# Fitting an antibody to an acidic, partly nonpolar surface

How can one binder satisfy both charged and oily side chains? This largely helical site on an RNA methyltransferase from Nitrososphaerota mixes acidic residues with exposed nonpolar ones. Burying nonpolar surface is generally favorable, but taking water away from a charge is costly unless a partner replaces it.

Target sequence, possibly a single domain: MRKFNLIVTTLRGQENLAAIELEDLLRSLGDESPQVSLTSVAGLITARTNLDPFEVINKVREIIKEEPWRIGNLMRLIPIEEVVESNLEEISQVVEKLSSKIPEDATFRITIEKRHTSLSSSEIIEMAAKKVNRKVNLKNPDWIILIEVVGAFTGISVIKPDQILSIAKLQKIR

Starting antibody Fv: VH: QVQLVQSGAEVKKPGASVKVSCKAFGYTFTHYGIHWVRQAPGQGLEWVGWINAKNGNTNYAQKFQGRVTMTRDTSISTAYMELSRLRSDDTAVYYCARSPLDLRAPEIWGQGTMVTVSS VL: DIQMTQSPSSVSASVGDRVTIACRASESIRFHLNWYQQRPGKAPQLLIYAVNYLQSGVPSRFSGSGSGTDFTLTINSLQPEDFATYYCQQFKGYTDTFGGGTKLEIK

Predicted structure:
């Protein structure tokens, strides 16, 4: 069973407020029982929503424009397609599965964020890149294979560069 | 200066209704929720309910469901609480208080309205 | 409605003491919990929100902790102005609930 389909970042120490805010946002978008969880990583929370996480990101972009006072504690929203245990074999298997999203003539890069793990970035890249028969472009990739290690579990997505929502820090009403 | 100003004290007989007003100053009324909290003499705080000032949606404590109605008039930045079929154990100070819509932490409190129900 | 149980109902302490007040929810409220101070004859004042965030103007001797069902308010080095009644309040789901209160009295 997948553990989460959104990773959300916040400032260190604001995790409870970010979780309250995210829960409210997801409910307002139509998820009646969003599962927002704190993690052992400072400044990082996760969510499991029955909404499409890519659509959530699009809708939150509109909320930022129309009702900016609603968003004060969220910094990045990251869509996650698959969650596996944090080991090289399971990570590389999911990367292979999801890499079919990348057109044959498109470029990619692997982007890794690690928290609370002894896994080596070079080993992850080496094992995962073998599974992706596409051209690499580190500066201007068409696609990103995103690998987000959060302790014992790793979230993986194959995304376009603009499908991570980065929220400008908002000086909002308290 | 942000503040909430409530209507004056009321004395009512059992079976009557009371409507308490809460006027907001110094902030954008429709960005917040308004709570109603009561306190009987010598007793603790009791949550009555809440209204979203933007859309008018309400939630009431189960104890008051069917007897309380909360409304607001956004044109004058005022929230109202009406409690019907009053009983002597409804005698209390009734507070209104403002909170953010997602973080329901009443942060700004009115001065309170004493409602006395006696025969 | 989620029930909140506060303990103790009253406590006697001296200026300079460290006091803890407990609050328990009938079901998990995660971190949807606030603390209030009420002095006699006054409206309540928000002290701590979302478990452990101090409201503006609240002295750092106040702190909150807990998660799920069990929560604690701690006052380090009591001051004369801290003798008051303290309430917890949950805001999980559609309705809110206050605890029964804890009266902090001078010994």
């Amino acid at each position: 069973m997948r553990k989460f389909n959104l990773i959300v970042t916040t400032l260190r120490g604001q995790e409870n407020l970010a979780a309250i805010e995210l829960e409210d946002l997801l409910r307002s978008l139509g998820d009646e029982s969003p599962q927002v969880s704190l993690t052992s990583v400072a400044g990082l929370i996760t969510a499991r929503t029955n909404l499409d996480p890519f659509e959530v990101i699009n809708k939150v972009r509109e909320i930022i424009k129309e009702e900016p006072w609603r968003i004060g504690n969220l910094m990045r929203l990251i869509p996650i397609e698959e969650v596996v245990e944090s080991n090289l074999e399971e990570i590389s298997q999911v990367v292979e599965k999801l890499s079919s999203k990348i057109p044959e003539d498109a470029t990619f890069r692997i982007t890794i964020e690690k928290r609370h793990t002894s896994l080596s970035s070079s080993e992850i890249i080496e094992m995962a890149a073998k599974k992706v028969n596409r051209k690499v472009n580190l500066k201007n990739p068409d696609w990103i294979i995103l690998i987000e290690v959060v302790g014992a579990f790793t979230g993986i997505s194959v995304i376009k560069p603009d499908q991570i929502l980065s929220i400008a820090k908002l000086q909002k009403i308290r | 200066q942000v503040q909430l100003v409530q209507s004056g004290a009321e004395v009512k007989k059992p079976g009557a209704s009371v409507k308490v007003s809460c006027k907001a100053f110094g902030y954008t009324f429709t960005h917040y929720g308004i709570h109603w909290v009561r306190q009987a003499p010598g007793q603790g705080l009791e949550w009555v309910g809440w209204i979203n000032a933007k859309n008018g949606n309400t939630n009431y404590a189960q104890k008051f469901q069917g007897r309380v109605t909360m409304t607001r008039d956004t044109s004058i930045s005022t929230a109202y609480m009406e409690l019907s079929r009053l009983r002597s154990d409804d005698t209390a100070v009734y507070y209104c208080a403002r909170s953010p819509l997602d973080l329901r932490a009443p942060e700004i409190w009115g001065q309170g309205t004493m409602v006395t129900v006696s025969s | 409605d989620i029930q909140m149980t506060q303990s103790p109902s009253s406590v006697s302490a001296s200026v300079g003491d460290r006091v803890t007040i407990a609050c328990r929810a009938s079901e998990s409220i995660r971190f949807h919990l606030n603390w209030y101070q009420q002095r006699p004859g006054k409206a309540p004042q928000l002290l701590i929100y979302a478990v452990n965030y101090l409201q503006s103007g609240v002295p750092s001797r106040f702190s909150g902790s807990g998660s799920g069902t069990d929560f604690t308010l701690t006052i380090n080095s009591l001051q004369p102005e801290d003798f008051a009644t303290y309430y917890c309040q949950q805001f999980k789901g559609y309705t809110d609930t206050f605890g029964g209160g804890t009266k902090l009295e001078i010994k």

Every structure and outcome here is a computer prediction, untested by experiment. Binder residues are marked VH or VL, and numbering runs sequentially along each chain.

## 1. VH H31→L and VL F31→V

Problem: What happens when VH H31→L in CDR-H1 and VL F31→V in CDR-L1 replace rings with branched side chains?

Solution: Computed binding goes down sharply, so the starting design remains the current lead. VH H31 rests against target W69, whereas leucine finds no lasting contact. VL F31 covers target N16, A19, I20 and L38, but valine reaches only N16 and I20. The salt bridge from VH K54 to target E67 also disappears. Lost packing probably outweighs new hydrogen bonds elsewhere, though neither substitution can be blamed alone.

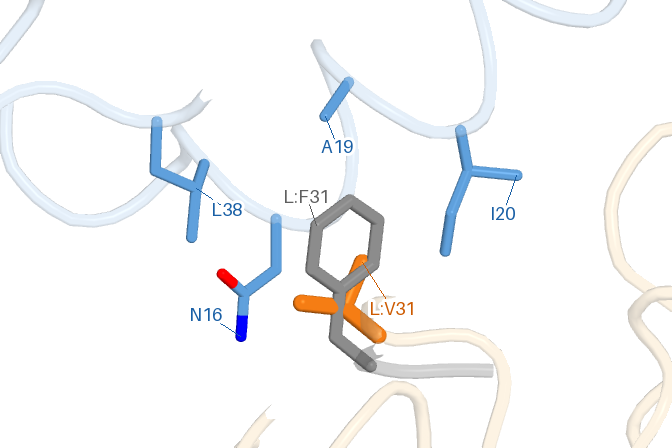
VL F31→V beside target N16, A19, I20 and L38, with the old side chain gray, the new one orange and target residues blue. Dashes in these pictures mark polar contacts in a single prediction; only those that persist from model to model count as bonds in the text.

## 2. VH H31→F and VL H32→K

Problem: How does the design respond to VH H31→F together with VL H32→K in CDR-L1?

Solution: Computed binding falls steeply, and both histidines stay. In the current lead, VH H31 meets target W69, while VL H32 touches target I20 and hydrogen-bonds to E23. The mutant cannot be placed reliably on the target, so its contacts offer no explanation.

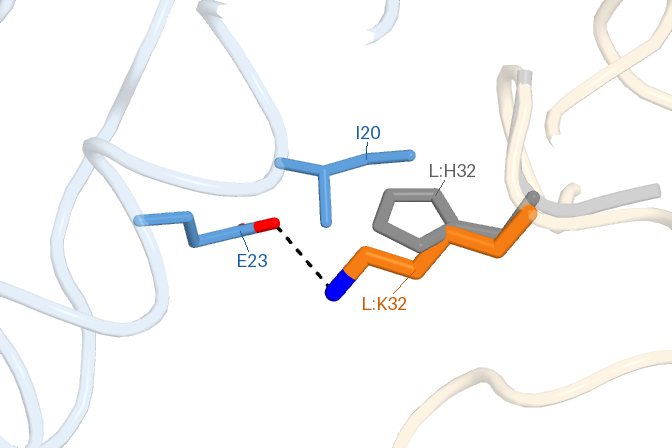
VL H32→K with target I20 and E23.

## 3. VH K54→L and VL F31→D

Problem: VH K54→L removes a positive charge from CDR-H2, and VL F31→D adds a negative one to CDR-L1. What follows?

Solution: Computed binding drops far below the current lead, and the pair is discarded. No dependable bound structure emerges. Chemically, leucine cannot reproduce the salt bridge to target E67, and aspartate seems poorly suited to the nonpolar target residues A19, I20 and L38.

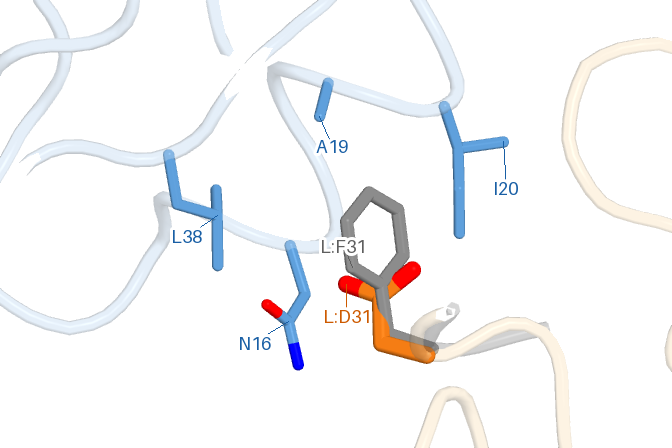
VL F31→D, overlaid on the earlier design's pose, with target N16, A19, I20 and L38.

## 4. VL Y53→H

Problem: What does the smaller ring of VL Y53→H do in CDR-L2?

Solution: Computed binding goes up, making this mutant the current lead. Tyrosine lies against target N16 and L17 and hydrogen-bonds to the G13 backbone. Histidine keeps the L17 contact and hydrogen-bonds to N16 instead. A compact polar ring may fit this spot more comfortably.

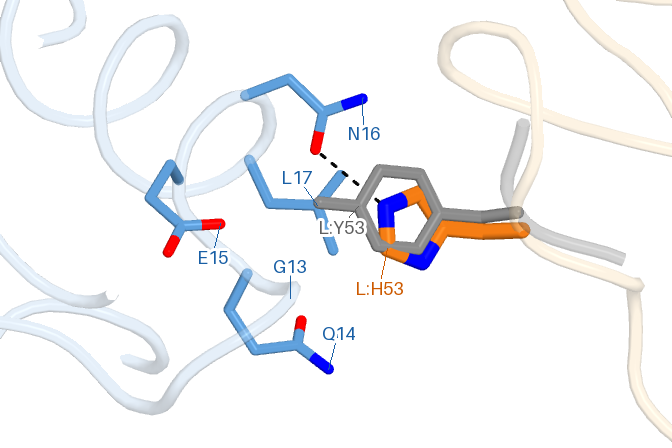
VL Y53→H with target residues G13 through L17.

## 5. VH H31→I

Problem: How does the nonpolar substitution VH H31→I fare on its own?

Solution: Computed binding goes down by a wide margin, so histidine is retained. Isoleucine still touches target W69, although VL H53 loses its hydrogen bond to target N16. These contacts hardly explain so large a loss, but histidine's flat shape or polarity may matter.

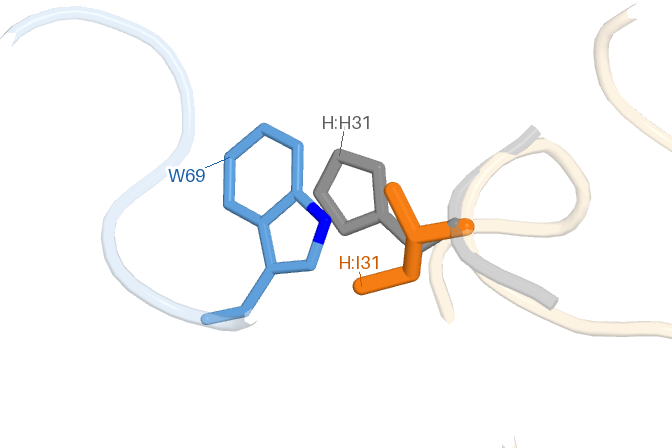
VH H31→I beside target W69.

## 6. VH H31→D and VH A53→P

Problem: What comes of combining VH H31→D with VH A53→P in CDR-H2?

Solution: The result is a large fall in computed binding, and neither is kept. VH A53 has no persistent target contact, and the mutant's placement is uncertain. Aspartate may be a poor replacement for histidine beside target W69, proline may distort its loop, or both.

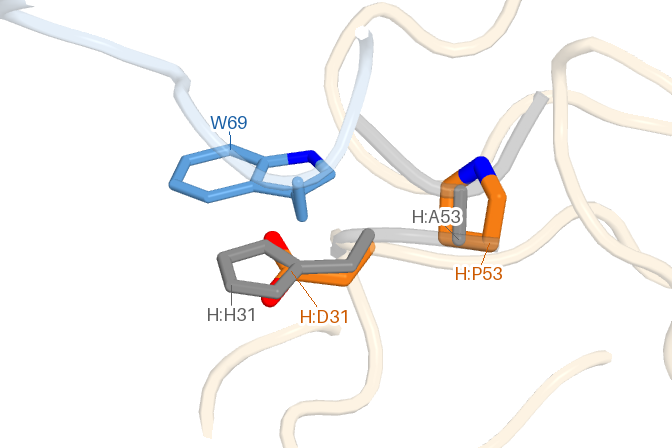
VH H31→D and VH A53→P, overlaid on the earlier design's pose, with target W69.

## 7. VH H31→N and VL H53→E

Problem: VH H31→N introduces an amide and VL H53→E an acid. Which way does computed binding move?

Solution: It goes far down, leaving the current lead in place. The rings that meet target W69 and L17 are both gone, which could account for the drop, but the modelled complex is too uncertain to show new contacts.

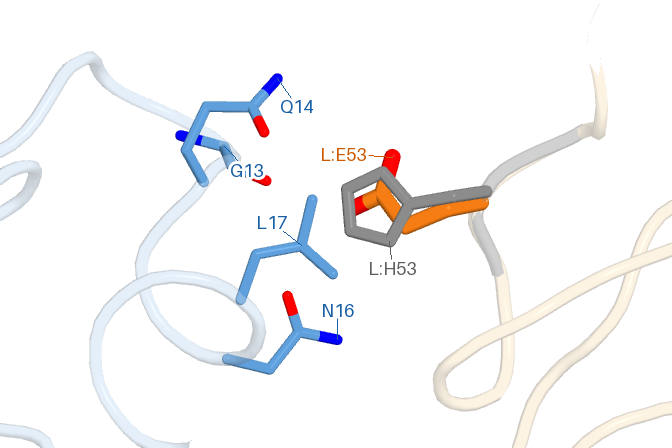
VL H53→E, overlaid on the earlier design's pose, with target G13, Q14, N16 and L17.

## 8. VH H31→E and VL H53→E

Problem: What if both positions become acidic, through VH H31→E and VL H53→E?

Solution: Computed binding again drops sharply, and the mutant is set aside. With no trustworthy bound arrangement, the cause can only be inferred. Besides removing the same two rings, the pair adds negative charge that the acidic site may repel.

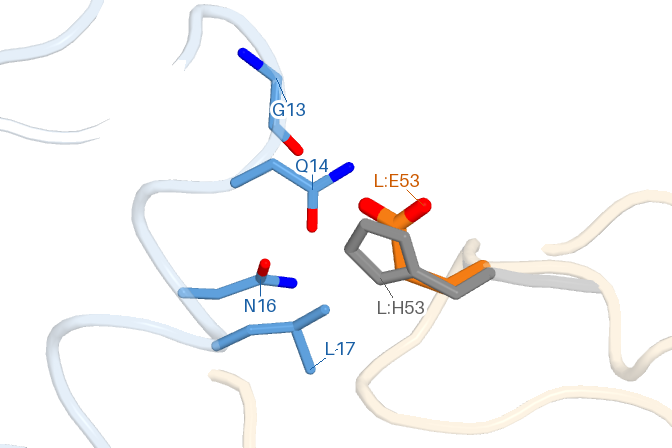
VL H53→E near target G13, Q14, N16 and L17, superimposed on the earlier design's pose.

## 9. VH L101→V and VH D102→S

Problem: What is the effect of shortening neighboring CDR-H3 side chains with VH L101→V and VH D102→S?

Solution: Computed binding rises, and both enter the current lead. VH L101 only grazes target D24, and valine makes no stable contact. VH D102 sits near the like charges of target E21 and D24, whereas serine touches both and hydrogen-bonds to D24. Relief of repulsion is a plausible cause, though neither substitution is tested alone.

Elsewhere, VL K92 gains a salt bridge to target E23, and VH H31 a backbone hydrogen bond with target W69. VH K54 loses its salt bridge to target E67, and VL F31 loses contact with target A19 and I20.

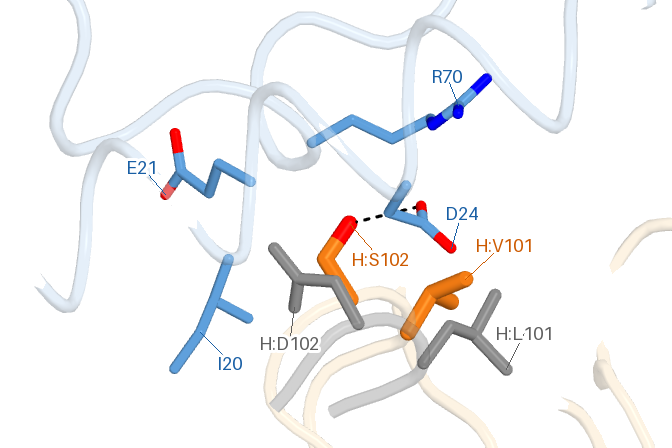
VH D102→S and VH L101→V with target I20, E21, D24 and R70.

## 10. VH K54→Y and VL R30→K

Problem: How do VH K54→Y in CDR-H2 and VL R30→K in CDR-L1 perform together?

Solution: Computed binding goes up, and both are carried forward. VH K54 by now merely touches target E67, while tyrosine lies against both E67 and W69. VL K30 preserves arginine's salt bridge to target E23 and hydrogen bond to the V36 backbone. VH L103 gains contact with target L17, while VH H31 loses its backbone hydrogen bond. Broader packing may explain the gain, but the credit belongs to the pair.

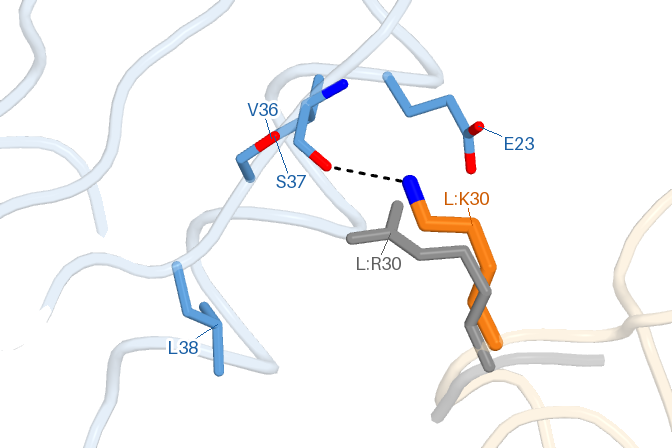
VL R30→K with target E23, V36, S37 and L38.

## 11. VH L103→I and VL F31→Y

Problem: What do the conservative substitutions VH L103→I in CDR-H3 and VL F31→Y do?

Solution: Computed binding holds about level, so the current lead stands. Isoleucine keeps the contact with target L17 and adds E21. Tyrosine meets target N16 and L38 just as phenylalanine does. Similar shapes appear to do similar work.

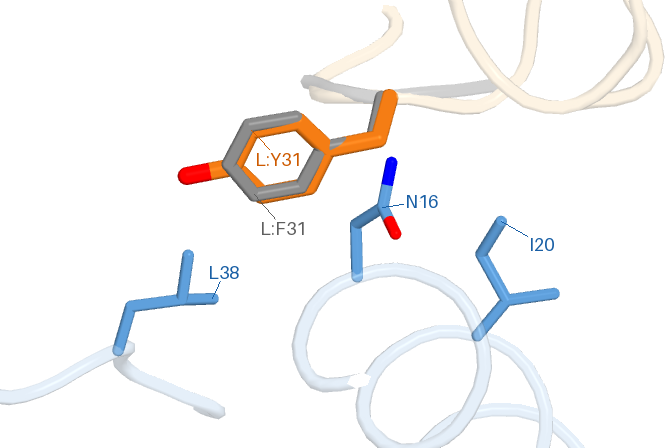
VL F31→Y with target N16, I20 and L38.

## 12. VH S102→R and VL F31→L

Problem: VH S102→R adds a positive charge, and VL F31→L removes a ring. How does the mutant compare?

Solution: Computed binding goes down, and neither is adopted. Arginine reaches target E21, R70, I71 and G72 and hydrogen-bonds to the W69 backbone, but gives up serine's bond to D24 and forms no salt bridge. Leucine trades target L38 for I20. Hydrogen bonds from VL K30 to target V36 and from VL A50 to target N16 also vanish. The new contacts seem not to repay those lost.

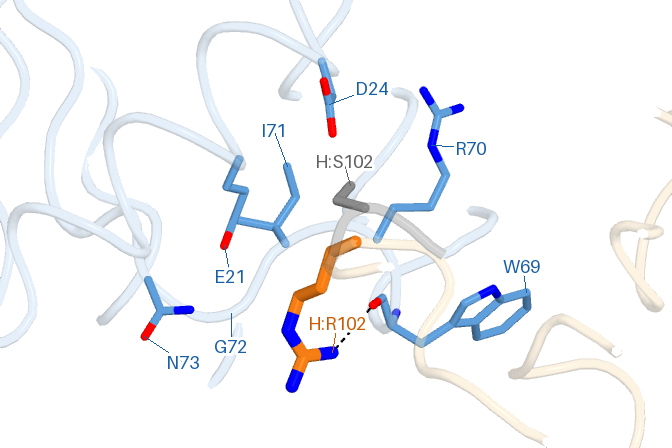
VH S102→R with target E21, D24 and W69 through N73.

## 13. VL F91→R

Problem: What happens when VL F91→R puts a positive charge in CDR-L3?

Solution: Computed binding declines, so phenylalanine stays. Arginine keeps contact with target I20 and forms a salt bridge to D24. However, VH S102 loses its hold on target D24, and VL K92 its salt bridge to target E23. The new pairing apparently comes at the expense of existing ones.

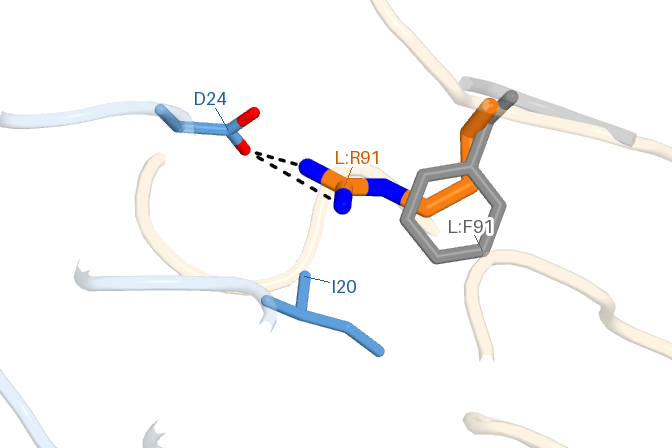
VL F91→R with target I20 and D24.

## 14. VL K30→S and VL H32→R

Problem: What results from moving a positive charge along CDR-L1 with VL K30→S and VL H32→R?

Solution: Computed binding is essentially unchanged, and the current lead is kept. Serine gives up lysine's links to target E23 and V36. Arginine still touches target I20 and replaces histidine's hydrogen bond with salt bridges to E23 and D24. Again VH S102 loses target D24, and VL K92 its bridge to target E23. Gains and losses seem to cancel.

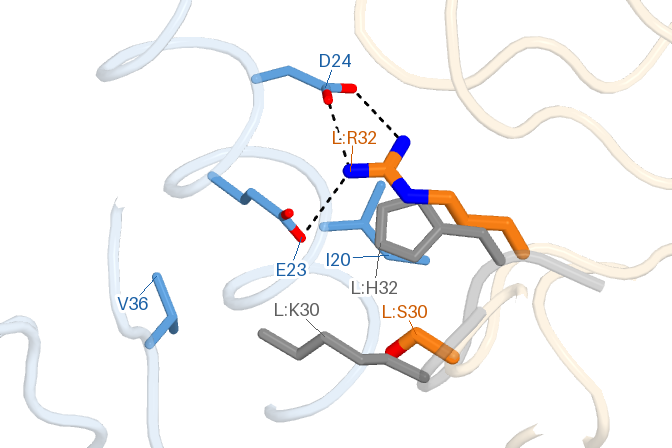
VL H32→R and VL K30→S with target I20, E23, D24 and V36.

## The overall best design

Mutant 10 ranks best, with computed binding far above the start. It carries VH K54→Y, L101→V and D102→S, plus VL R30→K and Y53→H.

Its sequence: VH: QVQLVQSGAEVKKPGASVKVSCKAFGYTFTHYGIHWVRQAPGQGLEWVGWINAYNGNTNYAQKFQGRVTMTRDTSISTAYMELSRLRSDDTAVYYCARSPVSLRAPEIWGQGTMVTVSS VL: DIQMTQSPSSVSASVGDRVTIACRASESIKFHLNWYQQRPGKAPQLLIYAVNHLQSGVPSRFSGSGSGTDFTLTINSLQPEDFATYYCQQFKGYTDTFGGGTKLEIK

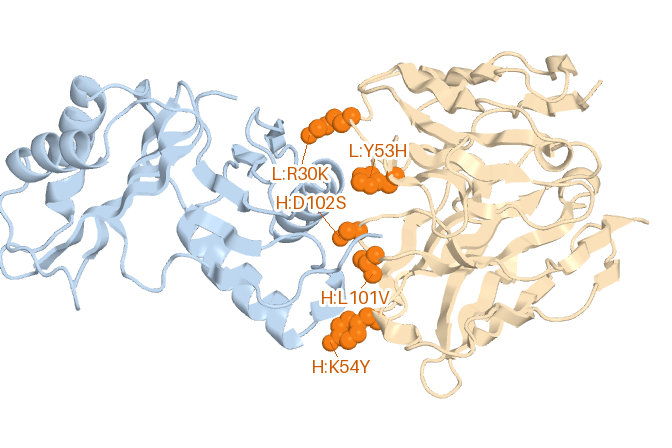
The whole final complex, with the target pale blue, the binder pale orange and side chains that differ from the start as orange spheres.

## What this target wants

The predictions favor rings over the target's uncharged patches. VH H31 and Y54 meet target W69, VL H32 and F91 cover target I20, and VL F31 spans target N16 and L38, where tyrosine also appears acceptable. Target L17 is covered by VH L103, framework VL Y49 and VL H53, where histidine is preferred to tyrosine.

Among the acids, they favor a small, neutral hydrogen-bonding residue at VH 102, beside target E21 and D24, and positive side chains at VL 30 and 92 for target E23.

They argue against replacing VH H31, since every such mutant fares far worse, although only isoleucine is tested alone. Added acids also look unfavorable, though they are seen only in paired substitutions. Extra arginines bring no net predicted gain, so weigh each new salt bridge against the interactions it displaces.